The target is an AAA domain-containing protein from Capnocytophaga.

Target sequence: MKVIHIQGAQNTGKTTLCNRIDEWLLNNRIYELQQLISSRKSGQNSSIKEIIKIEVIKKILPHNDFYAVYDIQFSTGGNKRVIINTLSDCNTITEFENFYNNNKNNGYDVFITTIRNGNTPQKVIKEFYEKELKSINLPTKPNGIINLNKNPITNVVESYAMLYYEFISLFEKLI

Starting minibinder sequence: QSLLERAFEALREIAKKSPEIKESVLKLLDFGVNPDNDDDEAMEEAIDKFSKTERRILMRAFDELDKKELREIKDLLRAL

Predicted complex (target, then binder):
């Protein structure tokens, strides 16, 4: 199982990015994101795997957080299963464990989770969450990190477009 | 009741269980407020001393409070 961390301090837009990833997967926002990527990489010949079908099981949480499983069929064949947890603080792991186990089927190919950064006091919250993940036999070592703290917030729209590009590049590599 | 008061009461109740548990609470608070404390093994060892319920209480305190508030709780608990 491959692991993607969406890493940032409190209120850095982790949940917002997760909701835009959900929109990308479900609401056919792929065209808009592909147009944004194409405008940055003018003339690039990109062979993006086409999504033929996607099915979702989602549990809505307060404050726009959610758990979701995406069952994705690609044109190249085979199904890929992606699970996401957007709420990596306070009182989340038991509900997520139930969601994870109830929807496990034949397993998951990619686990996406929000997580706090390694700075004080956030590093303590990060360690608690990692202990909770280990307690339910989920891996904590990421295959890739999207770090929301690395760019100053001077243009919110441009910053999210760059984060989307980073995520899509990482996700296509790992899926 | 304020978030600080609620968190302090909850952490005090955890710390009352034993001197070892109190020391583990104080260690976690120091990890949360002291950027020079990077002993990750000691942090993980301190977390291991707590039940699942206690870990949730601790995690909530670190989520709701800033460094100044966490430092204040650390100082108050140490004085007890």
């Amino acid at each position: 199982m491959k692991v993607i961390h969406i890493q940032g301090a409190q209120n850095t837009g982790k949940t917002t990015l997760c909701n835009r990833i959900d929109e990308w997967l479900l609401n056919n926002r792929i065209y808009e994101l592909q147009q944004l990527i194409s405008s940055r990489k003018s003339g690039q010949n990109s062979s993006i795997k086409e999504i033929i079908k996607i099915e979702v099981i989602k549990k809505i949480l307060p404050h726009n957080d959610f758990y979701a499983v995406y069952d994705i069929q690609f044109s190249t064949g085979g199904n890929k299963r992606v699970i996401i947890n957007t709420l990596s603080d306070c009182n989340t792991i038991t509900e997520f464990e139930n969601f994870y186990n109830n929807n496990k089927n034949n397993g998951y190919d990619v686990f996406i989770t929000t997580i706090r950064n390694g700075n004080t006091p956030q590093k303590v919250i990060k360690e608690f969450y990692e202990k909770e993940l280990k307690s339910i036999n989920l891996p904590t070592k990421p295959n890739g990190i999207i770090n929301l703290n690395k760019n100053p917030i001077t243009n919110v729209v441009e910053s999210y477009a760059m984060l989307y590009y980073e995520f899509i590049s990482l996700f296509e590599k790992l899926i | 009741q304020s978030l600080l008061e609620r968190a302090f009461e909850a952490l005090r109740e955890i710390a009352k269980k034993s001197p070892e548990i109190k020391e583990s609470v104080l260690k976690l608070l120091d990890f949360g407020v002291n950027p020079d404390n990077d002993d990750d093994e000691a942090m993980e060892e301190a977390i291991d001393k707590f039940s699942k319920t206690e870990r949730r209480i601790l995690m909530r305190a670190f989520d709701e409070l800033d460094k100044k508030e966490l430092r204040e709780i650390k100082d108050l608990l140490r004085a007890l």

All structures and effects described here come from computational prediction, and none has been confirmed by experiment.

The first trial is Phe31Arg, in the binder's second helix, where phenylalanine only grazes the target's Thr120, Lys123 and Val124. Predicted affinity rises, and the variant becomes the working design. Arg31 rests against Val124 and forms a salt bridge with target Glu127, a pairing that probably outweighs the nearby positive charge of Lys123.

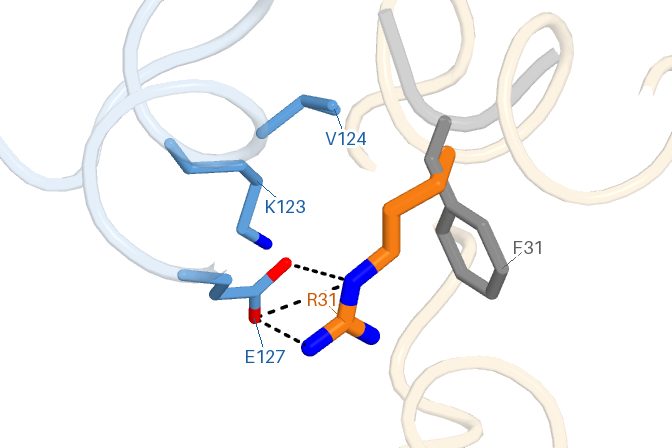
Phe31Arg, with the old side chain in gray, the new one in orange, and target Lys123, Val124 and Glu127 in blue. Dashes in these pictures mark polar contacts in a single prediction; the text goes by what most predictions agree on, which may be fewer bonds.

Leu70Glu replaces a fifth-helix leucine that lies against target Pro121. The variant is a much poorer predicted binder. Glu70 finds no lasting partner, and neighboring contacts rearrange. A carboxylate, costly to strip of water, is probably ill suited to covering the nonpolar proline ring.

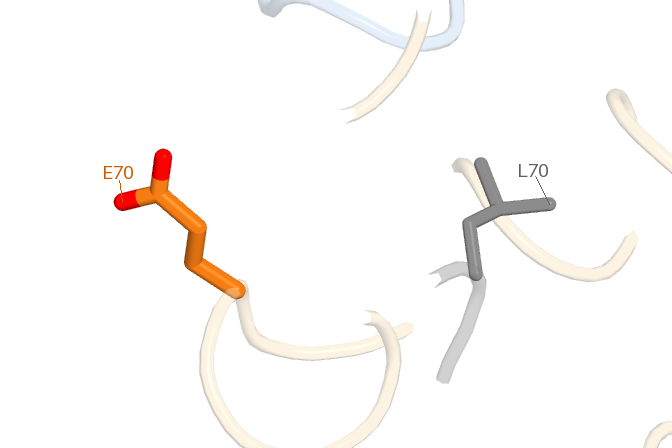
Leu70Glu, with the earlier binder superimposed on the new pose.

Asp63Pro+Lys67Leu removes two polar contacts. Asp63, in the fourth helix, pairs with target Arg116 close to Asp89, while Lys67, in the fifth, hydrogen-bonds to target Thr120. Predicted affinity falls steeply, and the binder can no longer be placed reliably. Proline lacks the amide hydrogen that a helix needs and is the likelier cause, although the two effects are not separated.

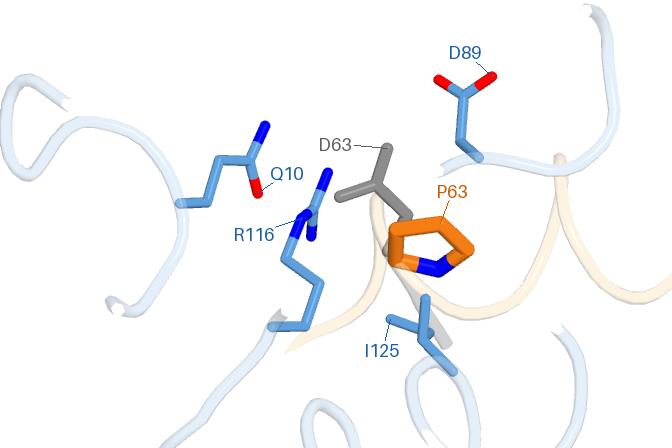
Asp63Pro beside target Gln10, Asp89, Arg116 and Ile125.

In Arg55Val+Leu70Pro, the original residues lean on target Phe128 and Pro121, respectively. The predicted effect is strongly negative, with no dependable binding geometry. Both proline and the β-branched valine are less at home in a helix than the residues they replace, so the scaffold may suffer along with the contacts.

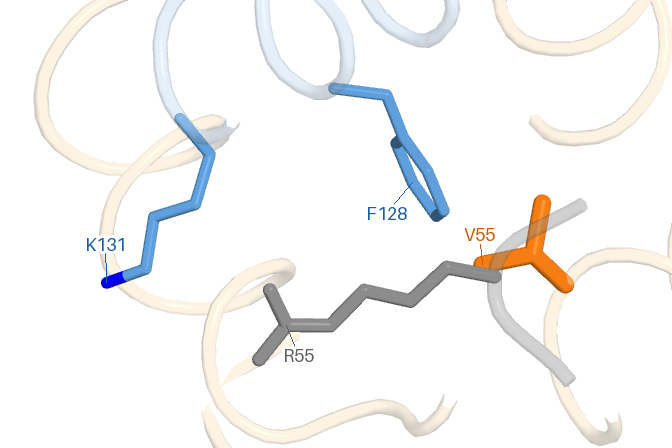
Arg55Val near target Phe128 and Lys131, with the variant overlaid on the earlier pose.

Arg55Leu+Lys67Ser again changes the fourth-helix arginine on target Phe128, now together with the lysine on Thr120. Predicted affinity falls sharply, and the arrangement of the complex is uncertain. Leucine suits a helix, so the cost may lie in losing arginine's reach and charge, or in serine's weak helix preference.

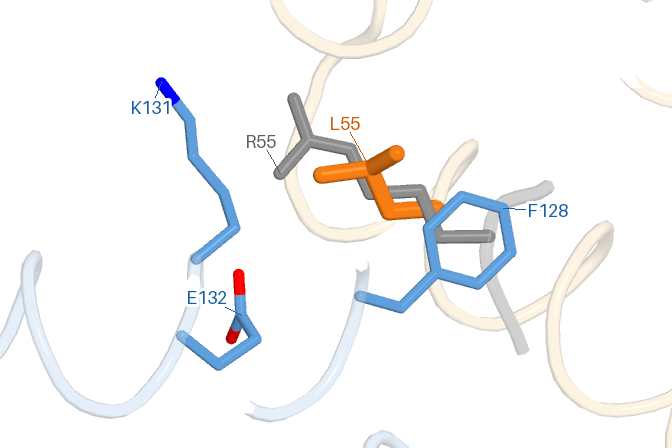
Arg55Leu with target Phe128, Lys131 and Glu132.

The next trial, Asn37Val+Leu70Met, alters a loop residue that brushes target Lys123 and the leucine on Pro121. It yields a far poorer predicted binder. Val37 still brushes Lys123 and Met70 still covers Pro121. Elsewhere, binder Pro35 gains contacts while Met43 and Lys67 lose some, but these shifts do not clearly explain so large a fall.

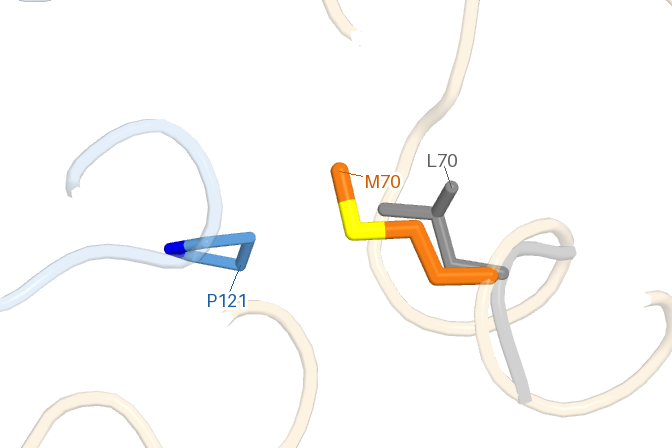
Leu70Met next to target Pro121.

Met59Trp+Lys67Glu changes a fourth-helix methionine lying among target Asp89, Cys90, Ile125 and Phe128, along with the lysine bonded to Thr120. The predicted effect is positive, and both mutations join the working design. Trp59 keeps the methionine's partners and also reaches Ile93, Tyr129 and Glu132, while Glu67 settles against Pro121. The broad indole ring plausibly fills this largely nonpolar site more completely, though the gain belongs to the pair.

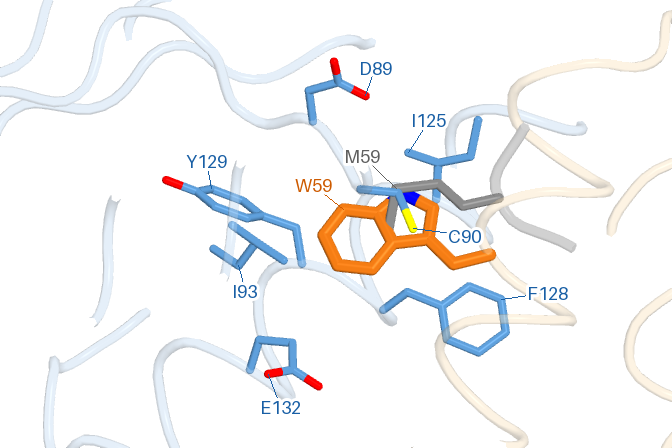
Met59Trp among target Asp89, Cys90, Ile93, Ile125, Phe128, Tyr129 and Glu132.

Leu58Ala+Phe62Gln acts on the same helix, where Leu58 meets target Phe128 and Phe62 spans Pro121, Val124, Ile125 and Phe128. Predicted affinity falls a long way, and no trustworthy pose emerges. Shortening one side chain and making the other polar probably leaves this hydrophobic patch without a matching surface.

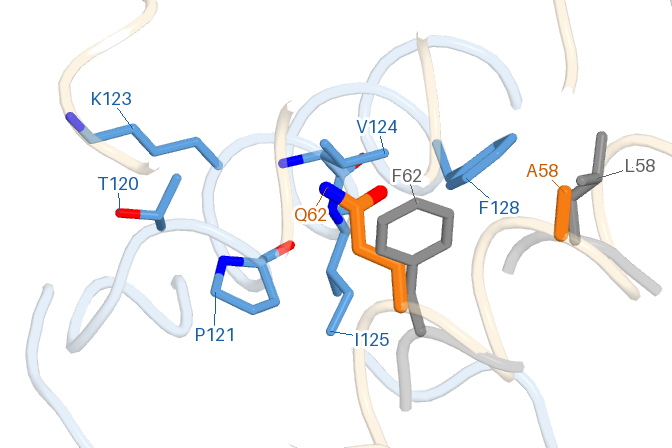
Leu58Ala+Phe62Gln overlaid on the earlier pose, near target Pro121, Val124, Ile125 and Phe128.

Arg55Lys+Trp59Val exchanges the arginine, now against target Phe128 and Lys131, and the tryptophan lying between Cys90 and Phe128. This is a much poorer predicted binder, whose position on the target is unresolved. Lysine preserves the charge, so suspicion falls mainly on valine, which is too small to replace an indole. A contribution from Lys55 cannot be excluded.

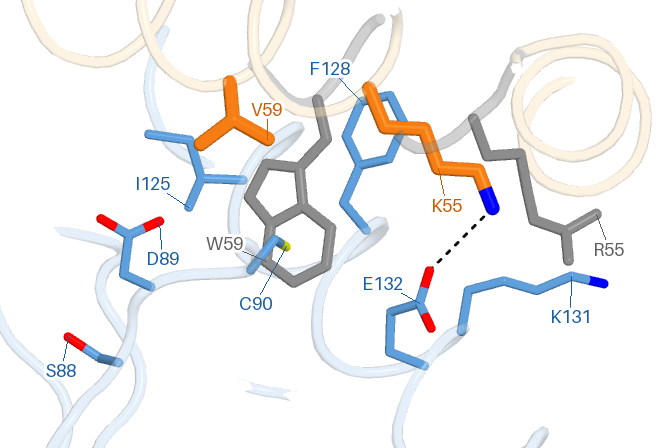
Arg55Lys+Trp59Val with target Asp89, Cys90, Ile125, Phe128, Lys131 and Glu132.

Glu44Met+Leu58Asn replaces a third-helix glutamate that touches the like-charged target Glu127, and the leucine on Phe128. The predicted effect is large and negative, and the complex is not modelled with confidence. Any relief of repulsion is presumably outweighed by putting a polar amide where leucine covers an aromatic ring.

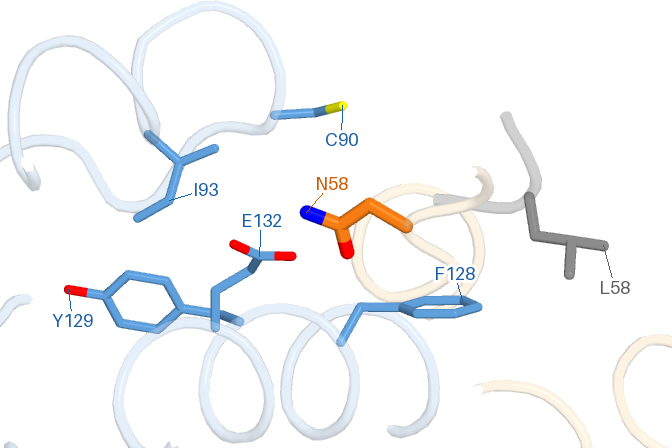
Leu58Asn superimposed on the earlier pose, with target Cys90, Ile93, Phe128, Tyr129 and Glu132.

In Arg56Gly+Phe62Trp, the fourth-helix arginine being replaced touches target Ile93, hydrogen-bonds to Thr94 and pairs with Glu97 and Glu132. The phenylalanine covers the patch around Val124 and Ile125. Predicted affinity falls heavily, leaving no reliable structure to interpret. Glycine may loosen the helix, and tryptophan may be too bulky for a site that accommodates phenylalanine.

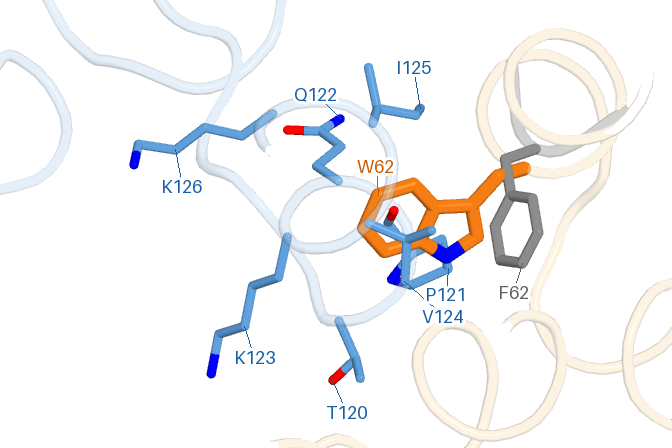
Phe62Trp laid over the earlier pose, beside the target stretch from Thr120 to Lys126.

Arg31Tyr+Leu58Tyr substitutes the arginine on target Val124, near Lys123, and the leucine on Phe128. The result is a far poorer predicted binder. Tyr31 only skims Thr120 and Val124, much as the original phenylalanine does, while Tyr58 retains Phe128. An aromatic ring seems to engage poorly from position 31, and extra bulk at 58 may explain why binder Arg56 and Phe62 lose some packing.

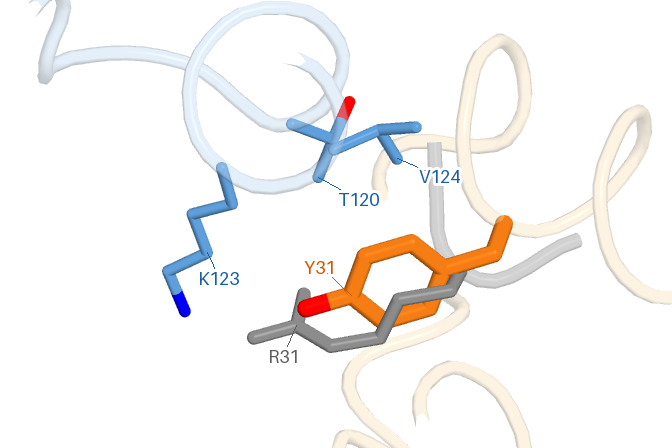
Arg31Tyr with target Thr120, Lys123 and Val124.

Met43Tyr+Asp48Ser concerns the third helix, where Met43 lies against target Val124 and Glu127, and Asp48 forms a salt bridge with Lys131. The predicted effect is strongly negative. Tyr43 makes only glancing contacts and Ser48 none that persists. Although binder Arg31 recovers the Glu127 bridge it lost with Met59Trp+Lys67Glu, the third helix's weakened hold probably matters more.

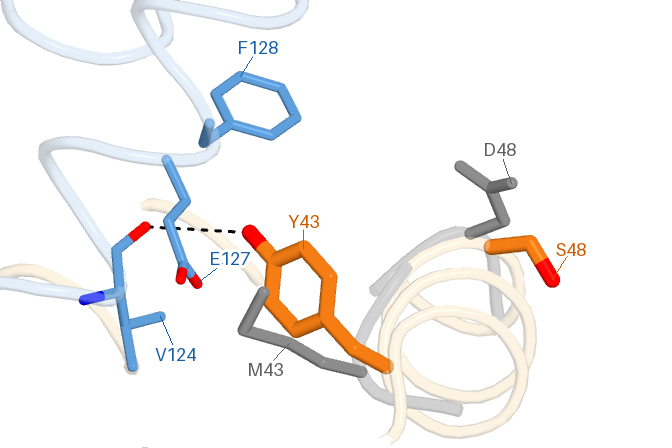
Met43Tyr+Asp48Ser near target Val124, Glu127 and Phe128, with the earlier binder fitted to the new pose.

Asp48Gln+Arg56Asn puts neutral amides in place of the partner of target Lys131 and the partner of Glu97 and Glu132. Predicted affinity falls markedly. Gln48 still touches Lys131 and Asn56 hydrogen-bonds to target Asn91, but their salt bridges are gone, as is one between binder Lys52 and Glu97. The combined loss of charge pairing is a likely cause.

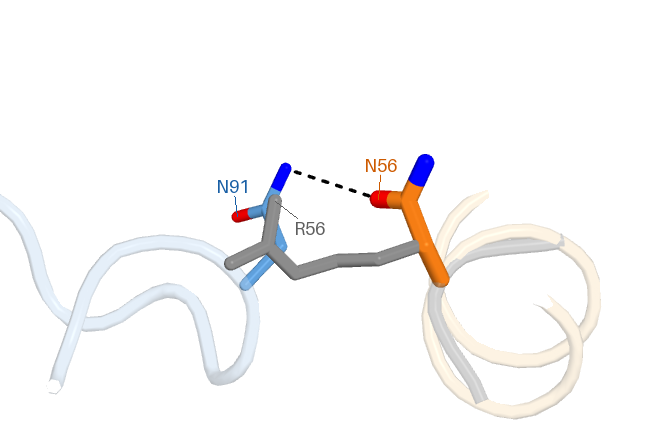
Arg56Asn and target Asn91, with the earlier binder aligned to the new pose.

Arg56Leu+Asp63Glu changes that same arginine, together with the aspartate that pairs with target Arg116 near Asp89. The variant is a better predicted binder and becomes the working design. Leu56 scarcely reaches Cys90, Ile93 and Thr94, while Glu63 lies against Asp89 and Ile125 without the Arg116 bridge. Elsewhere, binder Leu28 meets Phe128 and Arg31 pairs with Glu127 again. Glutamate's extra methylene may improve packing, and both new residues favor helices, but neither is tested alone. The salt bridges of Arg56 are evidently dispensable in this setting.

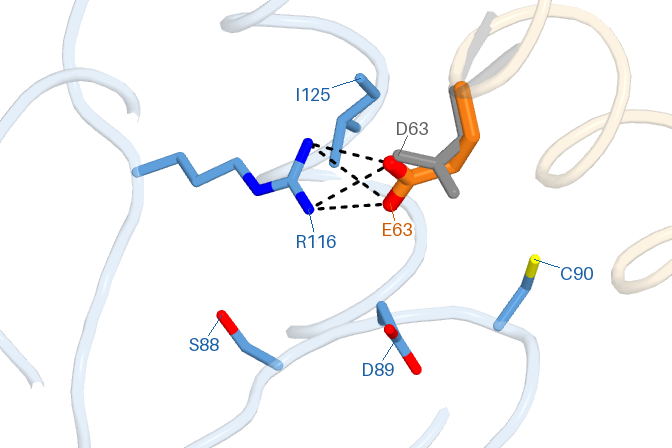
Asp63Glu among target Ser88, Asp89, Cys90, Arg116 and Ile125.

Lys52Glu+Arg60Glu reverses two charges on the fourth helix. Lys52 pairs with target Glu97 and Glu132, while Arg60 touches Cys90 and hydrogen-bonds to Asn91. The predicted effect is negative. Glu52 now faces two carboxylates, and Glu60 keeps Cys90 but loses the hydrogen bond. Repulsion from this acidic part of the target is the simplest reading.

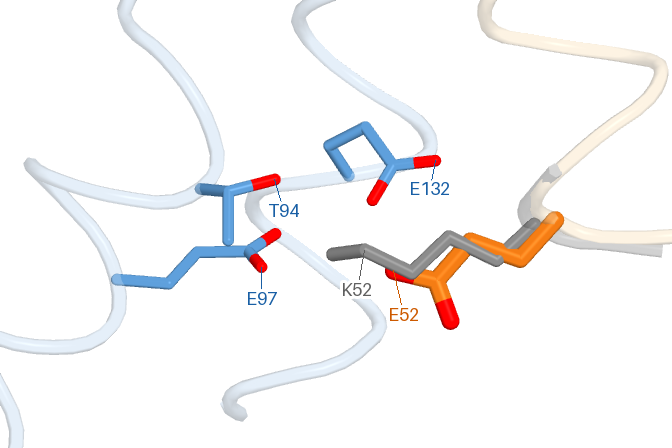
Lys52Glu with target Thr94, Glu97 and Glu132.

Leu58His+Glu63Arg replaces the leucine on target Phe128 and the glutamate against Asp89 and Ile125. Predicted affinity falls steeply, and no well-defined binding mode remains. Histidine may be too polar for the hydrophobic patch, while arginine would bring positive charge toward target Arg116.

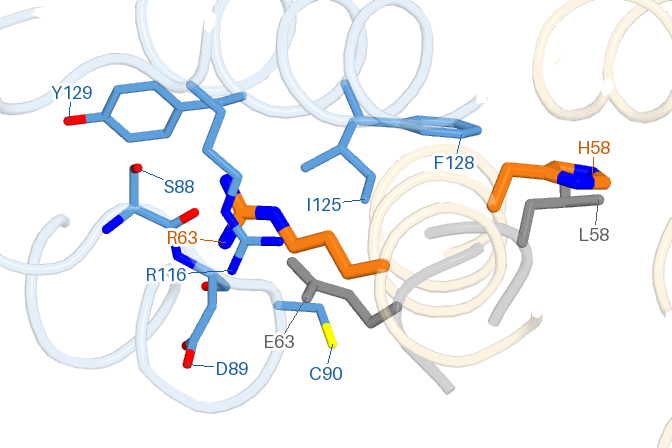
Leu58His+Glu63Arg overlaid on the earlier pose, with target Asp89, Arg116, Ile125 and Phe128.

Glu63Lys changes only that glutamate beside target Asp89 and Ile125. It gives a much poorer predicted binder. Lys63 forms a salt bridge with Asp89 but also sits near Arg116, and binder Trp59 loses touch with Ile93 and Tyr129. The new ion pair apparently cannot pay for the repulsion and the disturbed packing next to it.

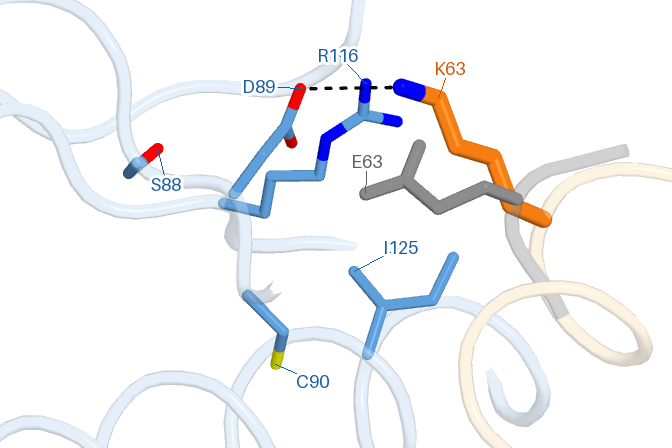
Glu63Lys among target Ser88, Asp89, Cys90, Arg116 and Ile125.

The best design overall carries Phe31Arg+Arg56Leu+Met59Trp+Asp63Glu+Lys67Glu. It is a far better predicted binder than the starting design, and its interface is modelled with confidence.

Final sequence: QSLLERAFEALREIAKKSPEIKESVLKLLDRGVNPDNDDDEAMEEAIDKFSKTERLILWRAFEELDEKELREIKDLLRAL

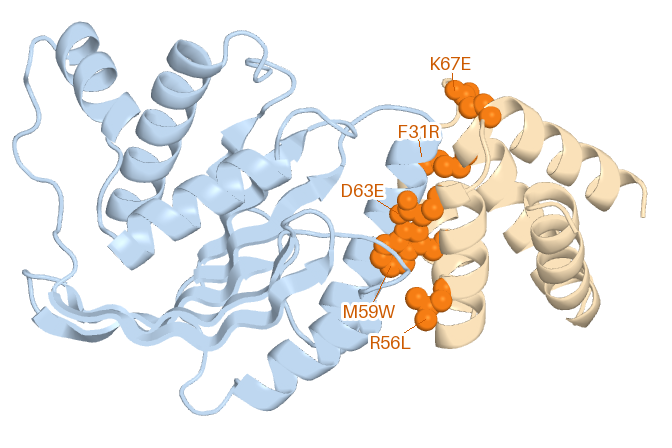
The final complex, with the target in pale blue, the binder in pale orange and the mutated side chains as orange spheres.

Against this target, the predictions favor a hydrophobic center on the binder's fourth helix: aliphatic leucine at 58, a large aromatic at 59 and phenylalanine at 62, together covering target Val124, Ile125, Phe128 and the surface toward Cys90 and Ile93. Leucine at binder position 70 extends this cover to Pro121.

Around that center, they favor complementary charges. Binder Arg31 faces target Glu127, Asp48 faces Lys131, Lys52 faces Glu97 and Glu132, and Arg55 pairs with Glu132 while resting on Phe128. Position 63, near target Arg116, fares best with an acidic side chain, whereas positions 56 and 67 can do without their original positive charges.

The clearest things to avoid, each shown by a single mutation, are lysine at 63 and glutamate at 70. Paired mutations also argue, less directly, against proline or glycine in the contact helices, small or polar residues in the hydrophobic center, bulkier rings at 43, 58 or 62, and acidic side chains opposite target Glu97 and Glu132.